# A helical minibinder against an SKP1-like protein

The starting design is a 63-residue minibinder whose three helices lie against an SKP1-like protein from Aphanomyces astaci. All structures here are computer predictions, and every effect on binding is judged from those models rather than measured.

Target sequence: MTTSNRNLTLTSSEGDAFEVPVHIATMSEVVRQVVEDTADSDDVDIPLAAVKTHVLVKVVEFINYHHEHPMKDIPTPITTSFEDVVDDWDLDFINESYEMIFELILAANYLDISPLLNLACAKISGVIYGRSPDQIREIFDIEAPFTAEEEAFIRQENQWPEMG

Starting binder sequence: DEDEEEELMKRIAKLFAEYQGDPEAASAFIRFLKFLKENKYDFIDIILKVILFLAEFRQKKKQ

This is the structural model for those sequences.
Amino acid sequence: MTTSNRNLTLTSSEGDAFEVPVHIATMSEVVRQVVEDTADSDDVDIPLAAVKTHVLVKVVEFINYHHEHPMKDIPTPITTSFEDVVDDWDLDFINESYEMIFELILAANYLDISPLLNLACAKISGVIYGRSPDQIREIFDIEAPFTAEEEAFIRQENQWPEMG
Amino acid sequence: DEDEEEELMKRIAKLFAEYQGDPEAASAFIRFLKFLKENKYDFIDIILKVILFLAEFRQKKKQ
């Protein structure tokens, strides 16, 4: 039976424990698989070695809200603006420093929470839209992002496929 | 695991390109990724490499 009033524990990389109802936590496909594999266990503790506490707080906030209110699809492409295509709750939720947004991308990928990954990537896409590489380097404080070999590959741009 | 880092780069490059309406950029990045021989970057550097590659690709299309 998948109907359960029980909680499970999500434990951050720093050892902080979060009690979450199973039916909410399974918004993560990673958590859902663990729950299925341990269906007879009363005490499920899932250590999240890749997720720091301050990030996990945001992840839990996200899944608590969206288990009852599925996030609306974000259009591809975004033809107006990021702020026009997301609900106010999501807009406020992802209004974080770029460092936090990157951490949320990593956490959503690690936990396989597609709506969170989509929202965080859409936010960053809106930030970089229309900006030059130099502007992006300034925004994100990036120094030498490519090796000499990688730069050489990029400089051979006339070889990039436009052919069918 | 290097394969996990590779899959992350592919996944976010595809998302960024889709939101910006430039699916050719994701395909170009996947070819670039196959060129890369070692990937010893932390995950944040991976995201930044994807962002900059897509910006370079977009800039070249306008030229």

Binder helix 1 runs along the target's L117 and C121, with R11 forming a salt bridge to target D112 and Y19 nestled between a target loop and helix. Helix 2 leans on target F146 and F153. Helix 3 covers a hydrophobic stretch from target F102 and L106 to P133. Each candidate is made from the best design so far and compared with it, and edits always refer to the binder.

## The faces of the helices

True or false: I12A/A28G is predicted to cost the binder some of its binding. True, a great deal is lost, and the edits are dropped. Binder I12 rests against target C121, while A28 makes no lasting contact with the target. The candidate cannot be placed reliably, so its new contacts are unknown. Alanine may leave a gap beside C121 and glycine may loosen helix 2, but the two effects cannot be separated.

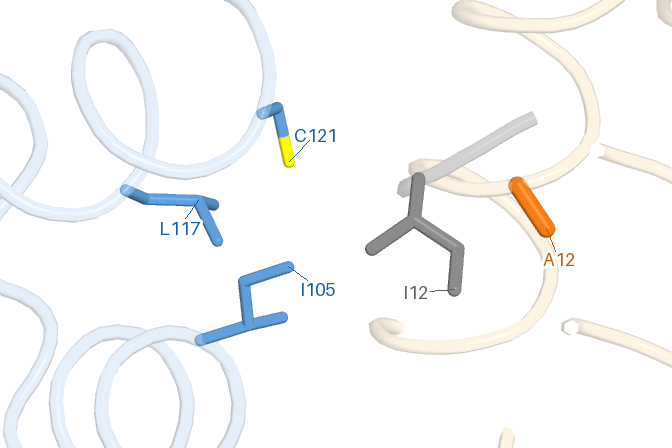
I12A laid onto the earlier pose near target I105, L117 and C121, with the old side chain gray, the new one orange and target residues blue. Only one of the repeated predictions is pictured each time, with dashes for its possible hydrogen bonds; the description keeps to bonds found in a majority of the models.

Does K49W/A55L outperform the best design so far in predicted binding? No, it falls far short and is set aside. Binder K49 forms a salt bridge with target E150, hydrogen bonds to the backbone of P145 and touches F146. Binder A55 sits against target P133. Again the model finds no dependable arrangement. Tryptophan cannot supply the charge pair, and leucine may be too large beside the proline, so either could be responsible.

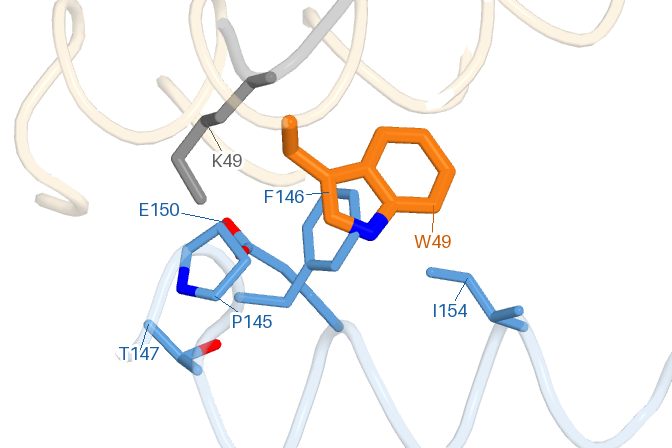
K49W laid onto the earlier pose, near target P145, F146 and E150.

Is E18V/E56D predicted to be better, worse or a tie? Worse, so the starting design stays. Valine at binder position 18 touches target T76 just as glutamate does. In helix 3, D56 trades the contact with target P133 for a hydrogen bond to N158. The shorter side chain may cover this surface less well, though the valine could also contribute to the loss.

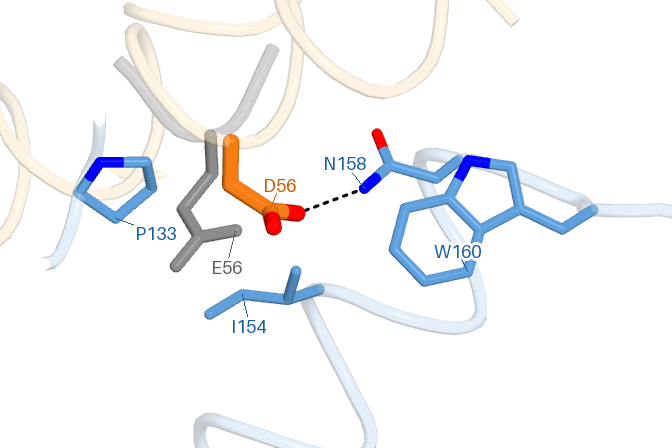
E56D near target P133, I154 and N158.

## The binder's loop and neighboring contacts

Suppose N39E is introduced: is binding predicted to drop? No, it is predicted to rise, and this becomes the best design so far. Position 39 lies in the loop between binder helices 2 and 3, and neither side chain holds a contact with the target. Elsewhere, binder Y41 loses its hydrogen bond to target E150, and L52 moves off target I136 and I142. The contacts do not explain the gain.

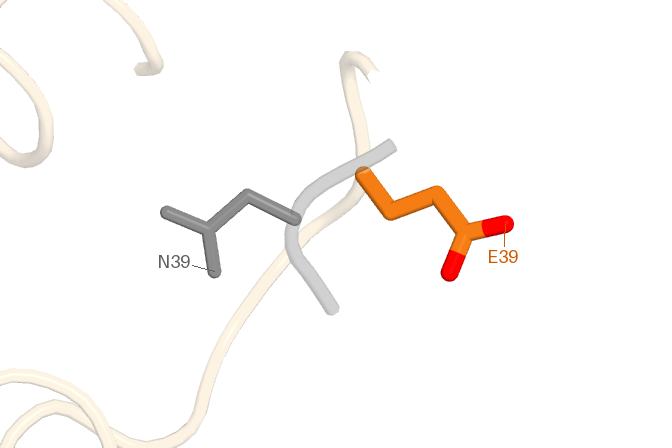
N39E, with no target residue close enough to draw.

True or false: F35I/L48K would boost predicted affinity. True, it goes up, and both edits are carried forward. In helix 2, binder F35 touches target E149, E150 and F153, whereas I35 keeps only F153. In helix 3, K48 retains leucine's contacts with target F102 and I142, gives up F140 and adds a hydrogen bond to the backbone of D141. Lysine plausibly suits this spot because its carbon chain can cover hydrophobic residues while its tip reaches a backbone carbonyl. Binder R31 and F53 also gain contact with target F153, and neither edit can claim the improvement alone.

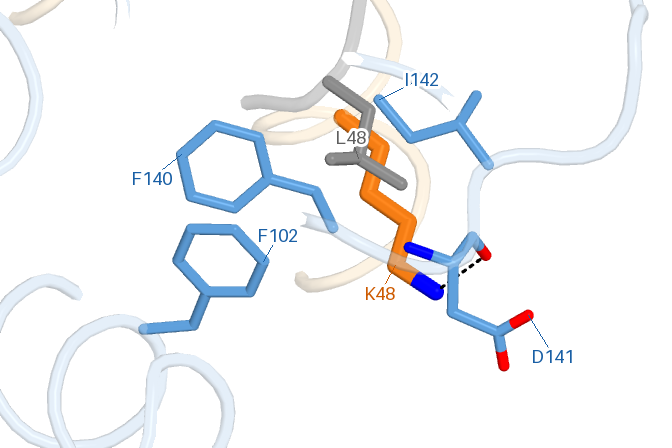
L48K among target F102, F140, D141 and I142.

Does I47A/A55E beat the best design so far in modelled binding? No, it underperforms by a wide margin and is discarded. Binder I47 spans target F102, I105 and L106, but alanine reaches only F102. E55 keeps a contact with target I136 and loses P133. The neighboring binder residues I44 and K48 also shed hydrophobic contacts. Thinning one nonpolar patch while putting a charge beside another probably explains the result, in unknown proportions.

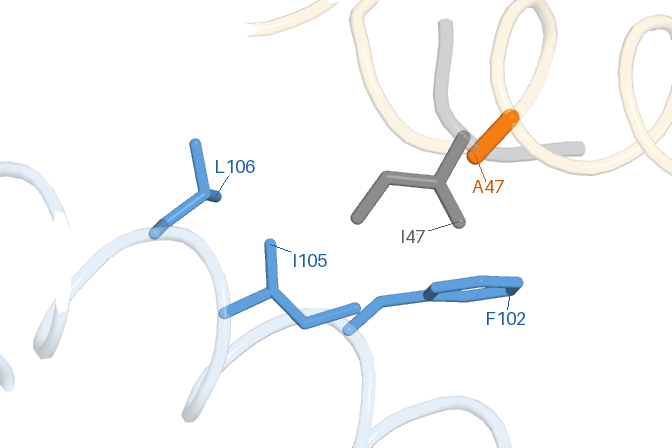
I47A facing target F102, I105 and L106.

How does Q20Y/L36V rate in predicted binding: better, worse or a tie? Better, and both edits join the best design so far. In helix 1, binder Q20 hydrogen bonds to the backbone of target S125. Tyrosine instead lays its ring against S125, I128 and Y129, and nearby binder F16 gains target I105 and I128. In the loop, V36 only grazes target E150, which leucine contacts more fully. Broader nonpolar coverage may outweigh the hydrogen bonds lost here and at binder Y19 and K48, although Q20Y is not tested alone.

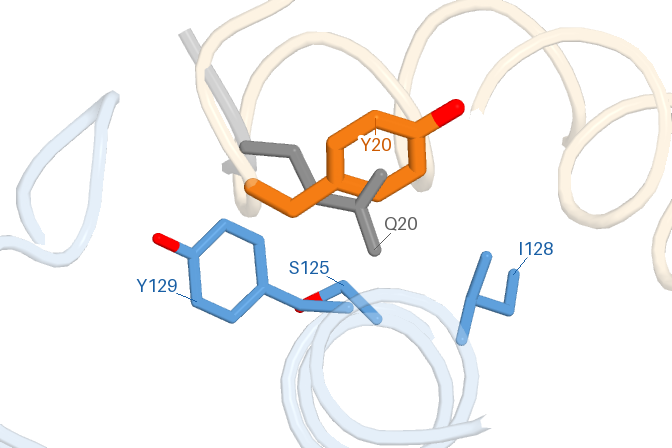
Q20Y beside target S125, I128 and Y129.

If K37V is introduced, is binding expected to fall? Yes, sharply, so the lysine stays. Neither residue at this loop position engages the target consistently. Yet contacts rearrange at a distance: binder I12 leaves target C121 for I105, F16 loses target I128, and I47 loses target I105. The effect appears indirect, perhaps because a branched hydrophobic residue alters the loop and the way it positions the helices.

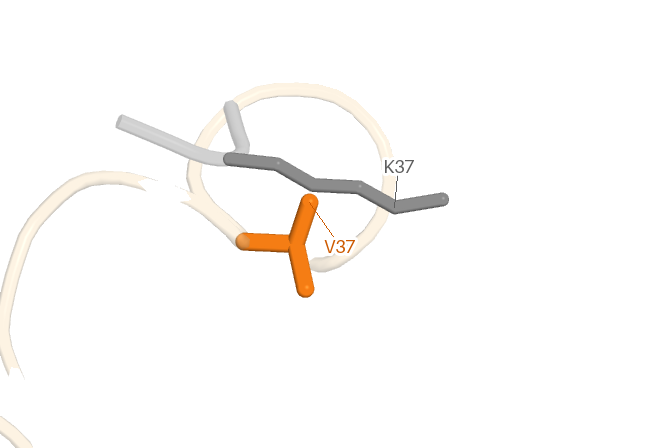
K37V, with no target residue near enough to show.

## The C-terminal part of helix 3

True or false: A55G would raise the binder's computed affinity. False, it goes far down, and the edit is rejected. The methyl group of binder A55 meets target P133, and with glycine the model cannot settle on a trustworthy complex. Glycine removes that contact surface and favors helices less. The leucine and glutamate candidates also fare badly, albeit with second edits, which suggests that this site needs something small, nonpolar and helix-forming.

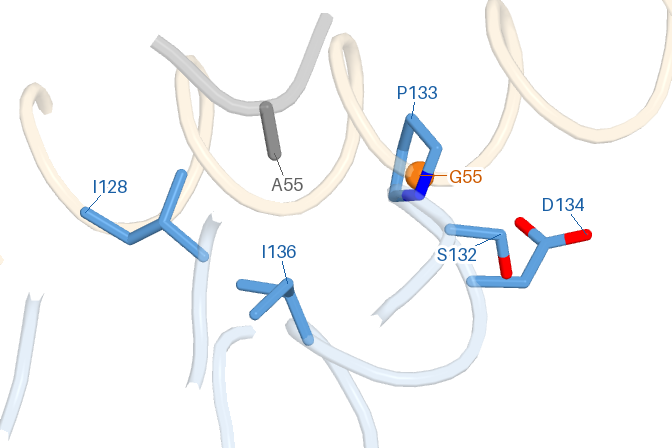
A55G laid onto the earlier pose, near target I128, P133 and I136.

Is L54I/K60R predicted to outperform the best design so far? No, it underperforms, and neither edit is kept. Binder L54 touches target I128, a contact that isoleucine fails to maintain. R60 lies against target I154 and N158 just as lysine does. Binder F16 also loses target I105 and I128, and Y20 loses S125. Weaker packing around I128 is a plausible cause, despite new polar contacts from binder K37 and K48, but the edits are not separated.

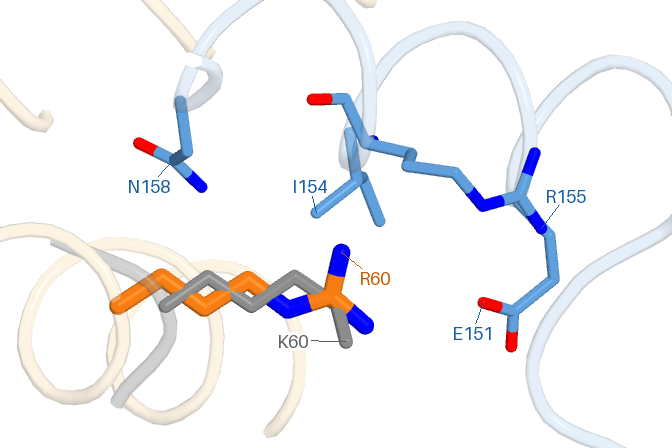
K60R near target E151, I154, R155 and N158.

## The pocket around binder Y19, and helix 3

Which tag fits the prediction for Y19F/F43V: better, worse or tie? Tie, so the best design so far is unchanged. F19 keeps all of tyrosine's neighbors, target I74, P75, T76, I78, N118, C121 and A122, along with the backbone hydrogen bond to I78. In helix 3, V43 still reaches target L106. The ring at position 19 seems to matter more than its hydroxyl, and a smaller hydrophobic residue appears adequate at 43.

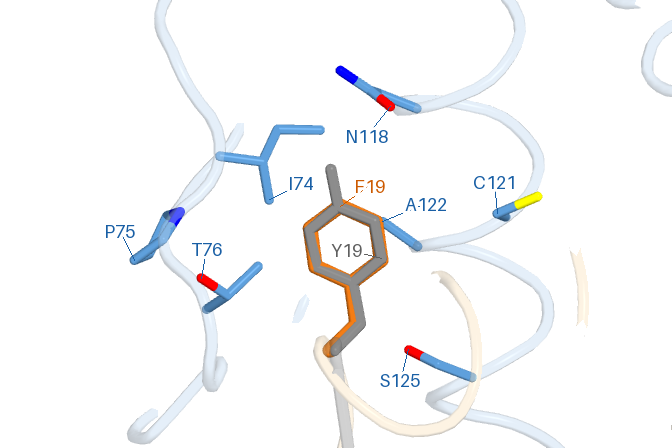
Y19F among target I74, P75, T76, N118, C121 and A122.

Assume F16I/Y19F is introduced: is binding predicted to drop? No, it stays about level, and the edits are not adopted. F19 again preserves the pocket contacts. Binder I16 keeps target C121 and I124, but exchanges I105 and I128 for S125. An aliphatic side chain apparently covers enough of this surface to stand in for the ring.

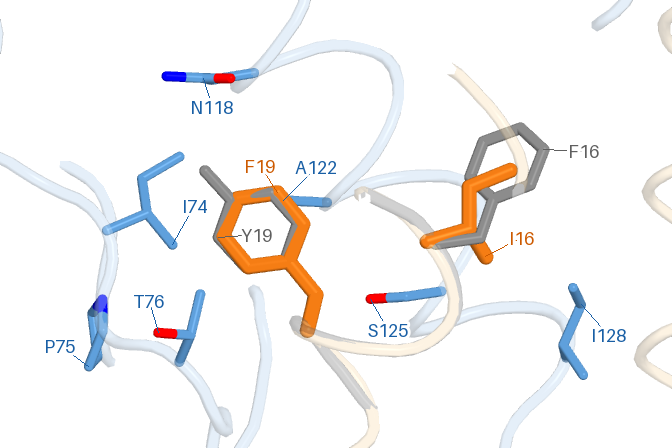
Y19F and F16I near target T76, N118, A122, S125 and I128.

True or false: Y19F/K37V is predicted to weaken binding. True, by a large amount, and the candidate is dropped. The binder shifts on the target, with F19 keeping most of its pocket but losing P75. V37 still has no regular target partner. Binder I12, F16 and I47 lose the same contacts as with K37V alone, making the loop edit the likely cause.

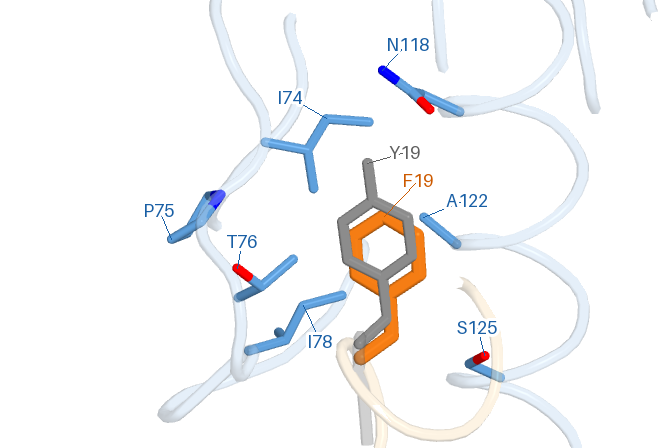
Y19F near target I74, P75, T76, I78 and N118.

Does Y19F/Q59K surpass the best design so far in predicted binding? No, it does far worse and is not kept. F19 loses target P75 and N118, while K59 touches target P133 as glutamine does. Binder I51 loses target I136, and E56 loses F146 and I154. Since Y19F is tolerated in other pairings, suspicion falls on Q59K or the combination, though the contact at 59 offers no explanation.

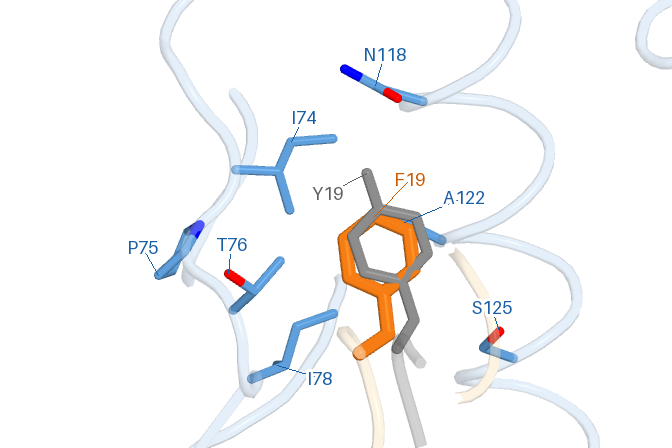
Y19F beside target I74, T76, I78, N118 and A122.

Is the computed outcome for Y19F/F57W better, worse or a tie? A tie, leaving the best design so far in place. F19 retains tyrosine's contacts. In helix 3, W57 keeps phenylalanine's contacts with target E157 and N158, including a backbone hydrogen bond, and adds I154. There seems to be room for the larger ring, but the pair brings no clear benefit.

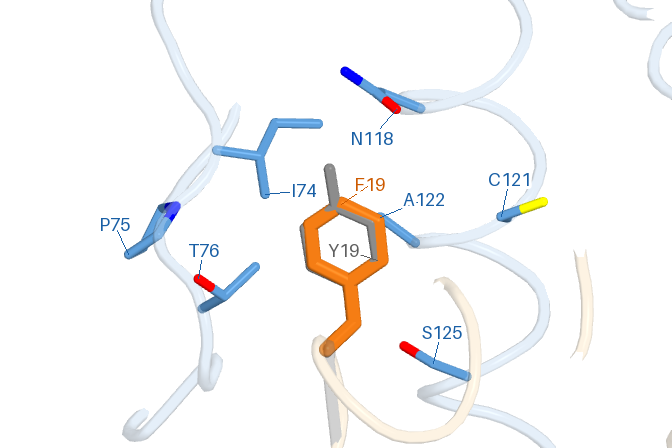
Y19F near target P75, T76, N118, C121 and A122.

With F53M/E56A introduced, is binding expected to decline? Yes, steeply, and both edits are rejected. Binder F53 contacts target F153 and I154, whereas methionine holds only F153. Binder E56 lies against target P133, F146 and I154, while alanine merely brushes this region. Removing a like charge near target E151 does not rescue the candidate. Both candidates that shorten E56 lose ground, hinting that its reach matters, though each carries another edit.

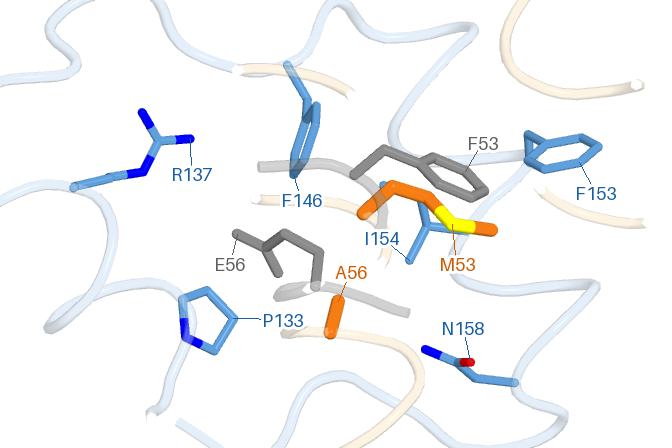
E56A and F53M near target P133, F146, F153 and I154.

## What this target wants from a binder

The best design overall carries Q20Y/F35I/L36V/N39E/L48K. Its predicted binding is far better than that of the starting design, and its interface is modelled with confidence.

Final binder sequence: DEDEEEELMKRIAKLFAEYYGDPEAASAFIRFLKIVKEEKYDFIDIIKKVILFLAEFRQKKKQ

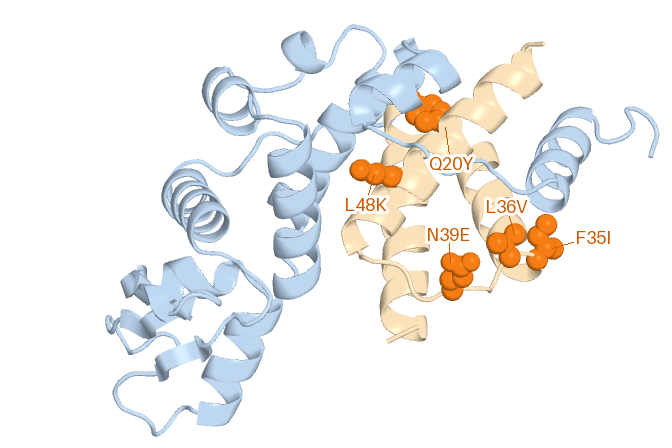
The final complex, with the target pale blue, the binder pale orange and the side chains that differ from the start as orange spheres.

The predictions favor broad hydrophobic coverage with polar contacts at its edges. On binder helix 1, that means I12 and L15 against target C121, a sizable nonpolar residue at 16 and an aromatic ring at 19. Tyrosine at 20, reaching target I128 and Y129, belongs to an improving pair. Binder F32, I35 and F53 gather around target F153.

On helix 3, the favored design keeps I47 and I51 against target F102, leucine at 54 against I128, and alanine at 55 against P133. It uses long side chains at 48 and 56, and binder R11, R31 and K49 pair with target D112, E157 and E150. In the binder's loop, the predictions prefer glutamate to asparagine at 39 and lysine to valine at 37, although neither position holds a direct contact.

The clearest edits to avoid are A55G and K37V, each predicted to be very costly alone. Paired edits also counsel caution about shrinking I12, I47, F53 or E56, replacing K49, L54 or Q59, and adding bulk or charge at 55.